Researcher: The target is a LysM domain protein from Lactobacillales, possibly just one domain of it: MTPAATTQASTTTTATAATTSSSKEWIAQKESGGSYTATNGQLIGRYQLSASYLNGDYSAANQEKVADQYVTSRYGSWDAAKSFWLSNGWY

The starting binder is a nanobody: QVQLVESGGGLVQPGGSLRLSCAASRSISGFFIVGWYRQAPGKERESVASHRISGRTYYADSVKGRFTISRDNAKNTVYLQMNSLKPEDTAVYYCTTVEDNMSPPSWGQGTQVTVSS

In silico complex, binder last:
Amino acid sequence: MTPAATTQASTTTTATAATTSSSKEWIAQKESGGSYTATNGQLIGRYQLSASYLNGDYSAANQEKVADQYVTSRYGSWDAAKSFWLSNGWY
Amino acid sequence: QVQLVESGGGLVQPGGSLRLSCAASRSISGFFIVGWYRQAPGKERESVASHRISGRTYYADSVKGRFTISRDNAKNTVYLQMNSLKPEDTAVYYCTTVEDNMSPPSWGQGTQVTVSS
């Protein structure tokens, strides 16, 4: 898993790349195949969150932020979210 | 607030079939998840099958190929067709729904399925 240290990074803030866990990426692959543009009804993007959670901001950065918030608030961690997904088929 | 009422449980011999129904008190066509869980005595409640709003289905490994979840949105009803039943399938089966990602699950009261000769 490569840190987001590419030349396309437009901010120099400390390492948002550190927020990507293997469990987070696993869920992204299961939910959307990793696509920020996947849609299924009201479910939008890489993490398949309701459009209302994204509040009109469908950018990749917002998808990442809102997914972290959702998982932290509901499960406490991405590892816990993955465990739930494996046992339930959704998160 | 949705109310869920399961029916169709009963006593059946191994190898038999049952079809469970779950009647919802209002439309479930836009719900994030509709599904079935079960709980055997002394065990934790486990997911059996679910149907996402996207159309994706999930089945526990122990029931794949034998159980089929379906829904009839016009009747606000979720079904679980259970074929090739085994004694290990003995449990109370609960219908569940999750209206959106932020909602807690709603649960029915459960229906007993007993697989025994």
């Amino acid at each position: 898993m490569t840190p987001a240290a590419t030349t396309q990074a437009s901010t120099t803030t400390t390492a948002t790349a550190a927020t990507t866990s293997s469990s987070k990426e696993w869920i992204a692959q299961k939910e959307s195949g990793g696509s920020y543009t996947a849609t299924n009804g009201q479910l939008i993007g890489r993490y398949q969150l309701s459009a209302s959670y994204l509040n009109g901001d469908y950018s990749a950065a917002n998808q990442e932020k809102v997914a972290d918030q959702y998982v932290t608030s509901r499960y406490g961690s991405w590892d816990a979210a993955k465990s739930f997904w494996l046992s339930n088929g959704w998160y | 607030q949705v109310q869920l009422v399961e029916s169709g449980g009963g006593l059946v011999q191994p190898g038999g079939s049952l079809r469970l129904s779950c009647a919802a008190s209002r439309s479930i066509s836009g719900f994030f998840i509709v599904g079935w869980y079960r709980q055997a005595p002394g065990k934790e409640r486990e997911s059996v099958a679910s149907h996402r709003i996207s159309g994706r289905t999930y089945y526990a490994d122990s029931v794949k190929g034998r159980f089929t979840i379906s829904r009839d949105n016009a009747k606000n009803t979720v079904y679980l067709q259970m074929n090739s039943l085994k004694p290990e399938d003995t449990a109370v089966y609960y219908c569940t729904t999750v209206e959106d990602n932020m909602s807690p699950p709603s649960w029915g009261q459960g229906t007993q399925v007993t697989v025994s000769s």

Numbering is sequential along each chain, with no antibody scheme. Where is the site?

Modeller: It includes the target's helical residues K30, E31, Y53, Y70, R74 and F84 to N88, and loop residues N40, L43, Q48 to S50 and G89 to Y91. All structures and outcomes here are predicted, not measured, and real binding may differ. Each variant is compared with the parent, the best design so far, and replaces it only by beating it.

Researcher: Which way, if any, does N to L at position 101, in CDR3, move binding?

Modeller: Downward, in the prediction. Neither the start nor this variant docks reliably, so no contacts explain the drop.

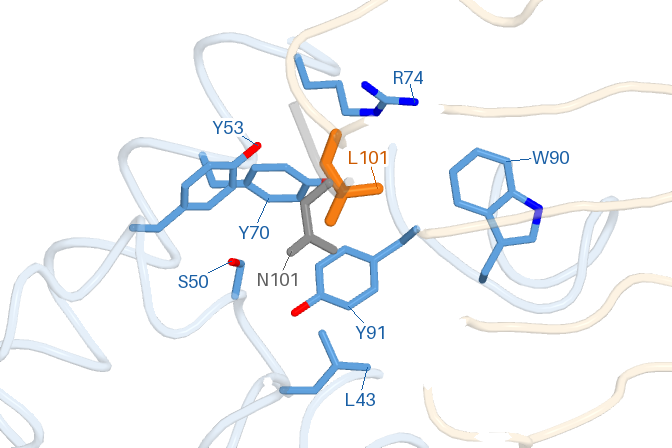
N to L at position 101, with target Y53 and Y70; the old side chain is gray, the new one orange and target residues blue. Dashes in these pictures mark polar contacts in a single prediction; only those that persist from model to model count as bonds in the text.

Researcher: Is the effect of F to Y at position 32, in CDR1, with N to Q at 101 positive, negative or null?

Modeller: Positive for predicted affinity, and both mutations carry forward. A defined pose now appears. Binder Y32 rests on target L43 and W90 and hydrogen-bonds to the Y91 backbone. Binder Q101 bonds to the backbone of target Q48 and S50, lies against L49, Y53 and Y70, and bonds through its own backbone to Y53 and R74. The added hydroxyl and the longer amide side chain could both help.

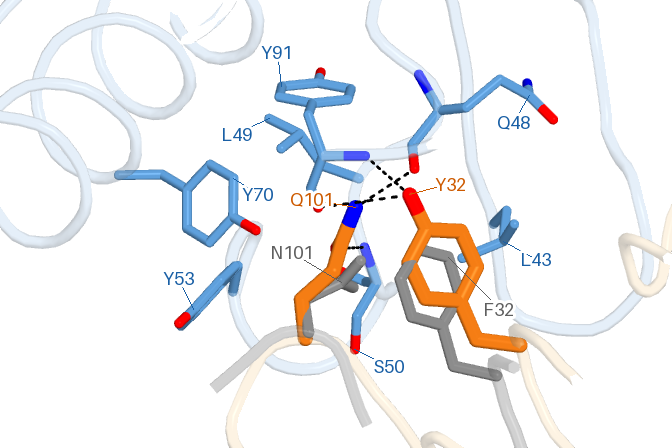
F to Y at position 32 and N to Q at 101, with target L43, Q48, S50 and Y91.

Researcher: How does Q to V at position 101 stack up against the parent?

Modeller: Behind it on predicted binding, and the pose becomes uncertain again. Valine is short and nonpolar, so the likely cost is glutamine's hydrogen bonding to the target backbone.

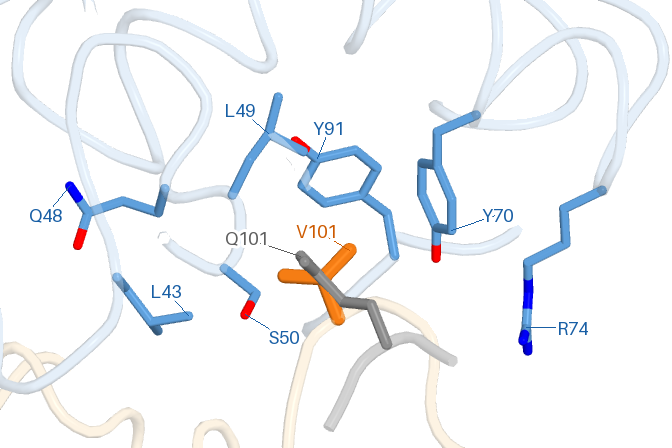
Q to V at position 101, with target Q48, L49 and S50.

Researcher: What follows from Y to F at position 58, in CDR2, with M to F at 102, in CDR3?

Modeller: Expected binding is about unchanged. Binder F58 loses the bond to the target S87 backbone but still covers S87, N88 and G89, suggesting the hydroxyl is dispensable. Binder F102 keeps methionine's contact with target Y53 and adds Y70.

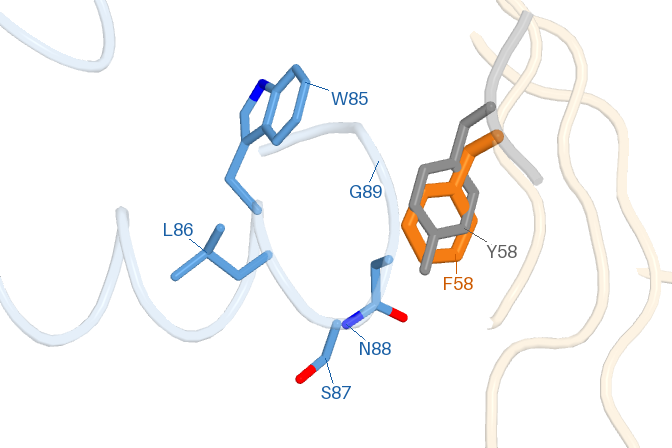
Y to F at position 58, with target S87, N88 and G89.

Researcher: Does S to F at position 50, in CDR2, with Y to H at 58 make a stronger or weaker binder?

Modeller: Neither, by prediction. Binder F50 leans on target W90, which serine only grazes, while binder H58 retains just target G89. Elsewhere, binder Y32 and Y37 gain target E31 and N88 respectively, but binder S54, R56 and Q101 lose interactions. These shifts may cancel.

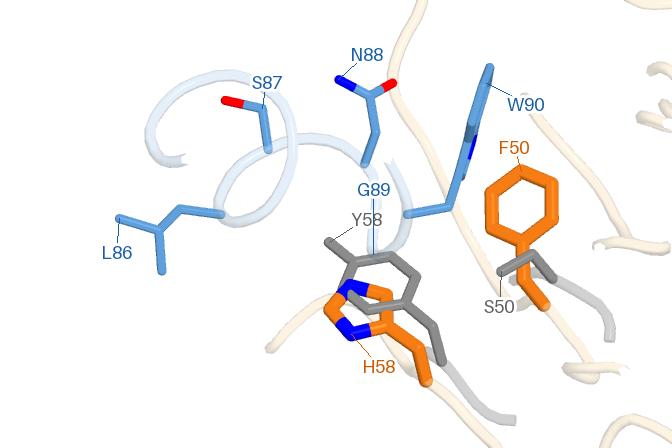
S to F at position 50 and Y to H at 58, with target G89 and W90.

Researcher: Where do Y to M at position 32, R to I at 52 and S to N at 54 move binding?

Modeller: It is predicted to stay put. Binder M32 keeps tyrosine's packing without its hydrogen bond. In CDR2, I52 gives up arginine's salt bridge to target E31 and bond to the G89 backbone, while binder N54 still meets target N40. Binder R56 switches from the target's K30 backbone to that of G89, perhaps compensating.

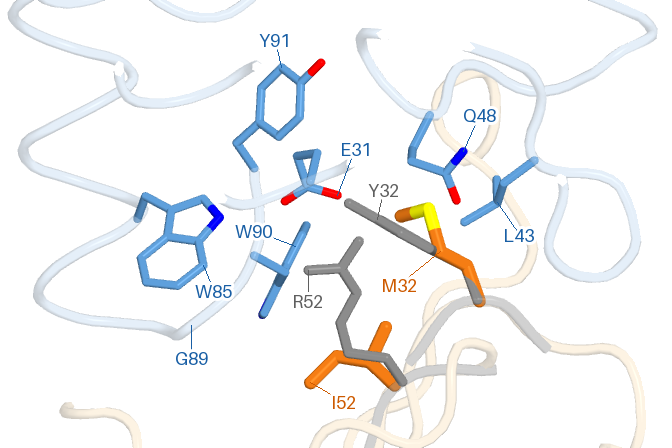
Y to M at position 32 and R to I at 52, with target E31, L43 and W90.

Researcher: What is the effect on affinity of I to D at position 33, in CDR1, with S to K at 54 and Y to T at 58?

Modeller: Strongly negative, as computed, and no reliable pose remains. The parent's I33 rests on target W90, its S54 on N40, and its Y58 across S87 to G89. Placing a charge against tryptophan and removing the tyrosine ring could each be costly, though no mutation is isolated.

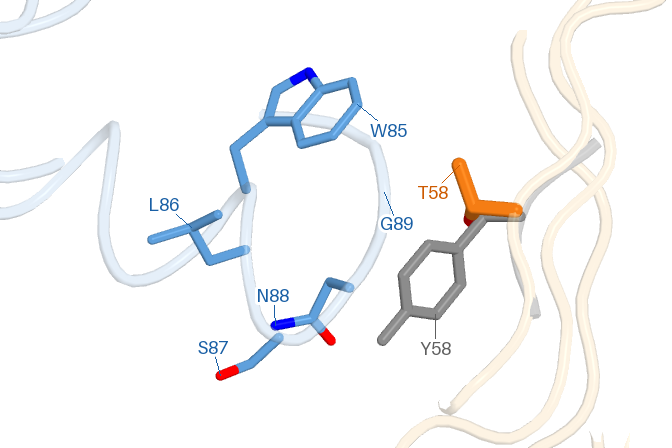
Y to T at position 58, laid onto the parent's pose, with target S87, N88 and G89.

Researcher: How does R to M at position 56, in CDR2, compare with the parent?

Modeller: Roughly level on predicted binding. Methionine only brushes target K30, losing arginine's bonds to the K30 and E31 backbone, and binder S54 leaves target N40. Either those contacts matter little, or a new bond from binder Y32 to target E31 may offset them.

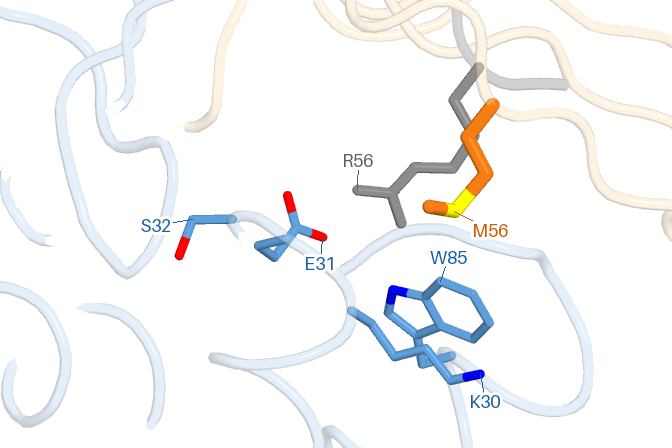
R to M at position 56, with target K30 and E31.

Researcher: What consequence do Y to K at position 32, S to D at 54 and R to S at 56 have?

Modeller: Essentially none for expected binding. Binder K32 keeps target L43 and the Y91 backbone bond but leaves W90. Binder D54 hardly reaches target N40, binder S56 has no lasting partner, and binder I53 and Q101 let go of target L43 and R74 respectively. The contacts do not explain why these losses are tolerated.

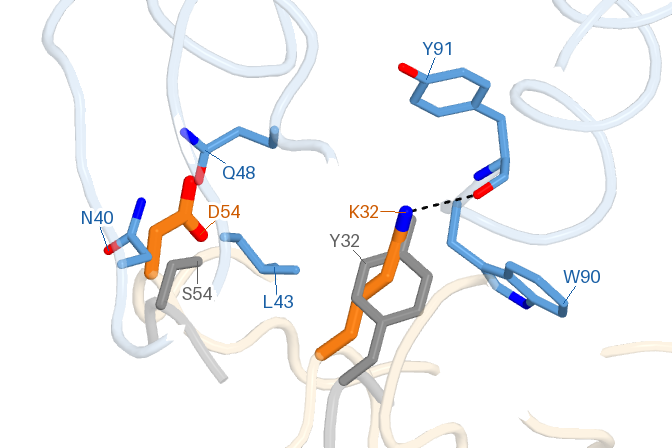
Y to K at position 32 and S to D at 54, with target N40, L43 and Y91.

Researcher: Is the variant with Y to L at position 32 a stronger or weaker binder?

Modeller: Weaker, as modelled. Leucine keeps target L43 but loses W90 and the Y91 backbone bond. Methionine and lysine each keep one of those two, so losing both with nothing in return may be the cost.

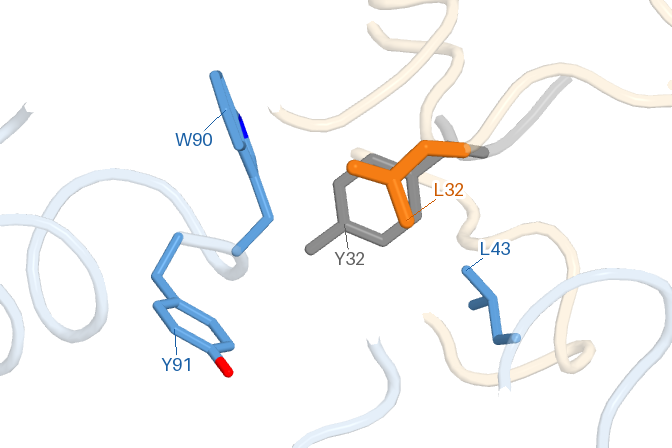
Y to L at position 32, with target L43, W90 and Y91.

Researcher: In what direction, if any, does I to V at position 33 move binding?

Modeller: Upward, by prediction, and V33 joins the parent. Valine rests on target W90 as isoleucine does, while binder Q101 loses its backbone bond to target R74. The smaller hydrophobic side chain may fit more comfortably, but the contacts show no clear reason.

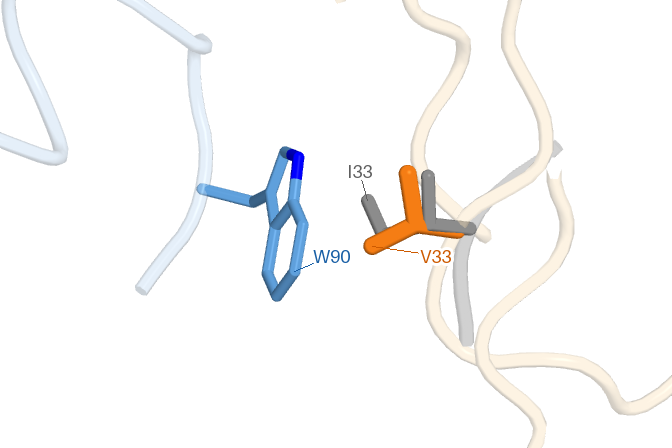
I to V at position 33, with target W90.

Researcher: Is the effect of S to A at position 29, F to M at 31 and P to E at 105 positive, negative or null?

Modeller: Positive for computed affinity, and all three carry forward. Positions 29 and 31, in CDR1, make no persistent contact before or after. In CDR3, E105 lies against target W90, which proline does not engage. Binder R56 gains a salt bridge to target E31, and the backbones of binder Q101 and S103 bond to target R74. Removing proline may let the loop settle, though the CDR1 mutations could contribute.

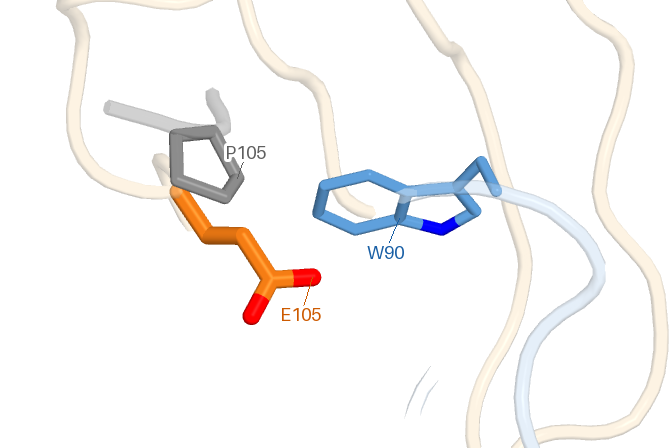
P to E at position 105, with target W90.

Researcher: How do Y to H at position 32, S to T at 54 and Y to P at 58 stack up against the parent?

Modeller: Far behind on predicted binding. Binder H32 merely grazes target L43, W90 and Y91, and binder P58 holds only target G89, while binder T54 keeps target N40. Thinning both tyrosine contacts probably hurts, and proline may also strain the backbone.

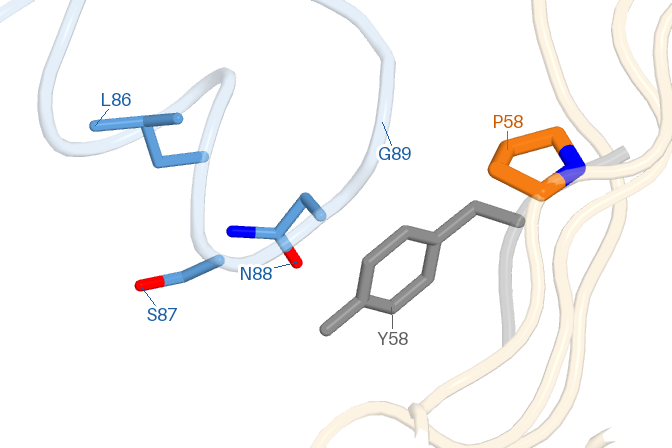
Y to P at position 58, with target S87, N88 and G89.

Researcher: What do Y to S at position 58, Q to H at 101 and S to D at 103, in CDR3, do to binding?

Modeller: It is expected to weaken. Binder S58 scarcely reaches target G89, and binder D103 loses target R74. Binder H101 drops the bond to target S50 but adds one to Y70 and touches Y91. Binder R52 moves from target W90 to W85, and both salt bridges to target E31 disappear. New bonds from binder Y32 and Y37 apparently cannot compensate.

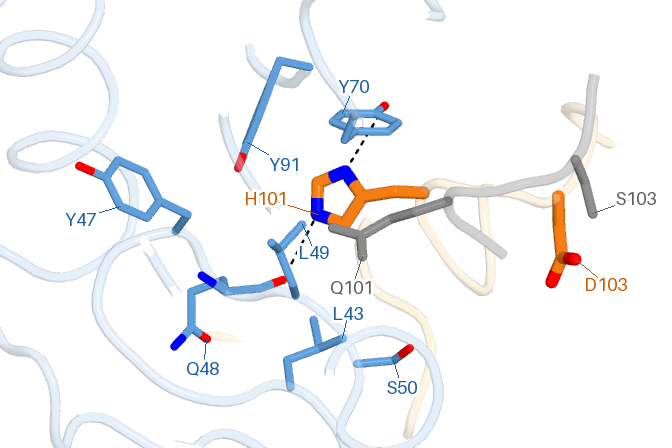
Q to H at position 101 and S to D at 103, with target Q48, S50 and Y70.

Researcher: Do S to A at position 54, Y to K at 58 and S to A at 103 make a stronger or weaker binder?

Modeller: Weaker, in the prediction. The alanines preserve the serines' contacts with target N40 and R74. Binder K58 keeps target G89 but loses S87 and N88, making the missing ring the likeliest cause.

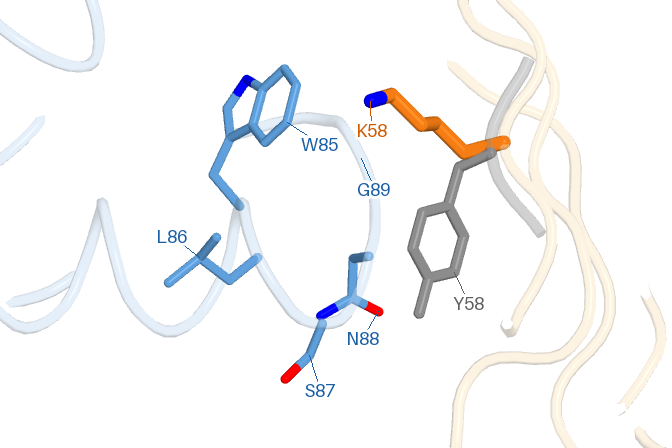
Y to K at position 58, with target S87, N88 and G89.

Researcher: Which way do S to N at position 54, Y to H at 58 and E to P at 105 move binding?

Modeller: Downward, as modelled. Binder N54 adds target L43, but binder H58 loses target S87, and binder P105 leaves target W90. Since N54 and H58 each appear in an earlier level variant, the restored proline is a plausible cause.

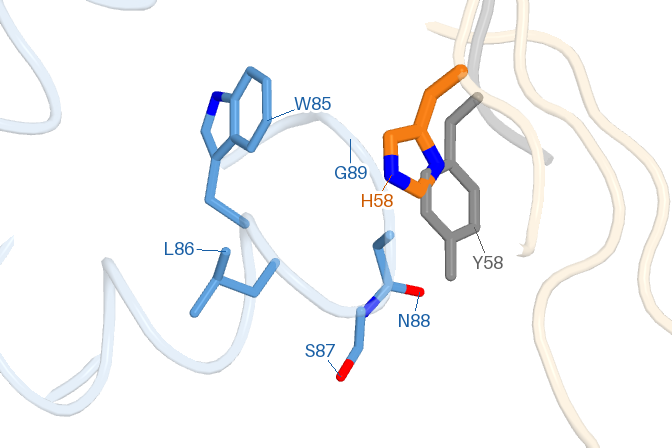
Y to H at position 58, with target S87, N88 and G89.

Researcher: What is the effect on affinity of Y to S at position 32?

Modeller: About null, as computed. Like leucine, serine keeps only target L43, and the binder also loses its bonds to target R74 and one salt bridge to E31. Here, however, the backbones of binder G30 and E99 bond to target Q42, and binder I53 reaches target N40. The small side chain may permit a compensating shift.

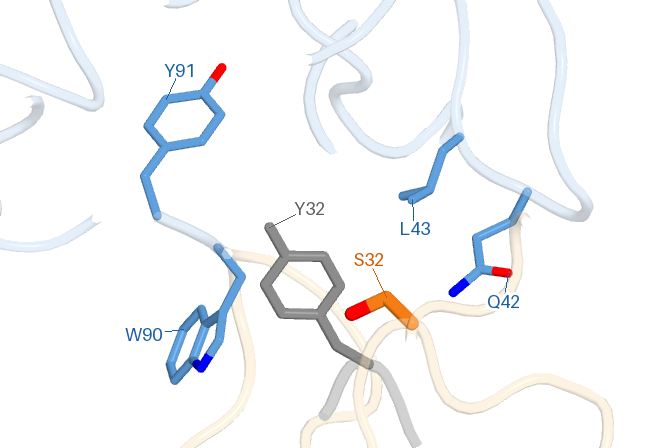
Y to S at position 32, with target Q42, L43 and W90.

Researcher: How does Y to P at position 58 with E to Y at 105 compare with the parent?

Modeller: Far behind on expected binding. Binder Y105 still meets target W90, but binder P58 loses target S87 and N88, and binder S50 loses its bond to the N88 backbone. Proline probably disturbs this part of CDR2, though Y105 may share the blame.

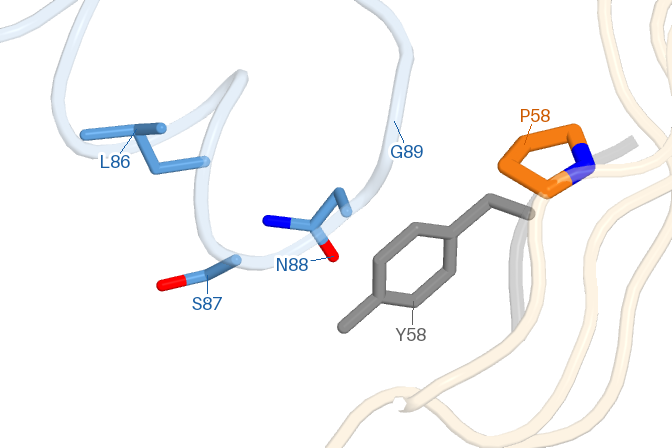
Y to P at position 58, with target L86 to G89.

Researcher: What follows from Y to H at position 32, R to S at 52 and Y to K at 58?

Modeller: Predicted binding becomes much weaker, and the variant has no dependable placement. In the parent, these side chains engage target E31, L43 and S87 to Y91. Replacing all three probably removes too much support at once.

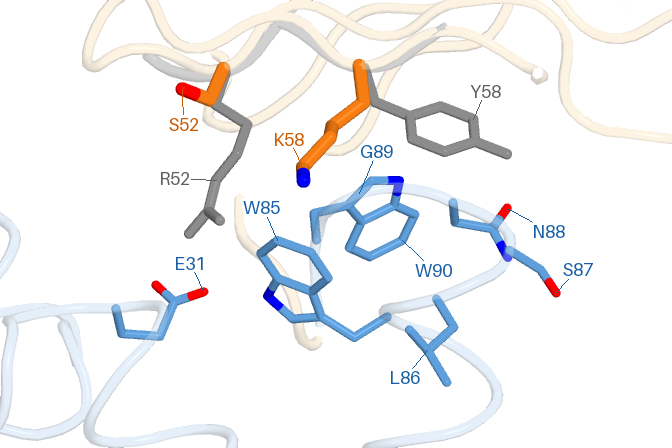
Y to K at position 58 and R to S at 52, laid onto the parent's pose, with target E31, N88 and W90.

Researcher: Which design is best overall?

Modeller: The one carrying A29, M31, Y32, V33, Q101 and E105. It is predicted to bind far better than the start, with moderate confidence in its interface. Its sequence is: QVQLVESGGGLVQPGGSLRLSCAASRSIAGMYVVGWYRQAPGKERESVASHRISGRTYYADSVKGRFTISRDNAKNTVYLQMNSLKPEDTAVYYCTTVEDQMSPESWGQGTQVTVSS

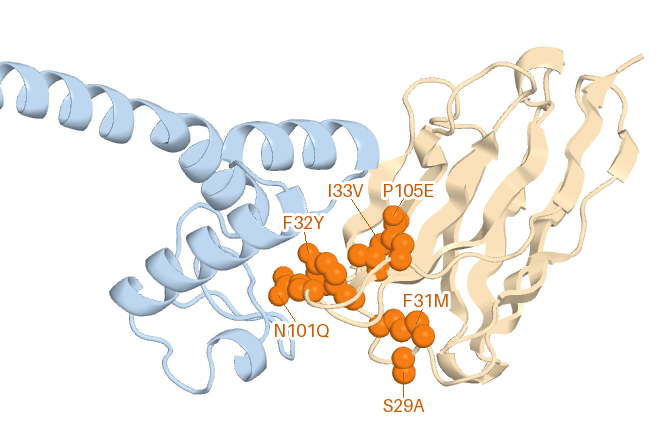
The final complex, with the target pale blue, the binder pale orange and side chains that differ from the start as orange spheres.

Researcher: What does this target want from a binder?

Modeller: The predictions favor surrounding target W90, here with binder Y32, V33, R52, V98 and E105. Valine is preferred to isoleucine at binder position 33. They also favor glutamine at 101, bonding to the backbone of target Q48 and S50, and apparently tyrosine or phenylalanine at 58, covering target S87 to G89, although 58 never changes alone.

Binder positions 54 and 56 look tolerant, and 32 accepts some replacements for tyrosine, including serine. The predictions argue against leucine at 32 and leucine or valine at 101. From combined mutations only, they also discourage histidine at 32, aspartate at 33, proline at 105, and proline, lysine or small polar side chains at 58.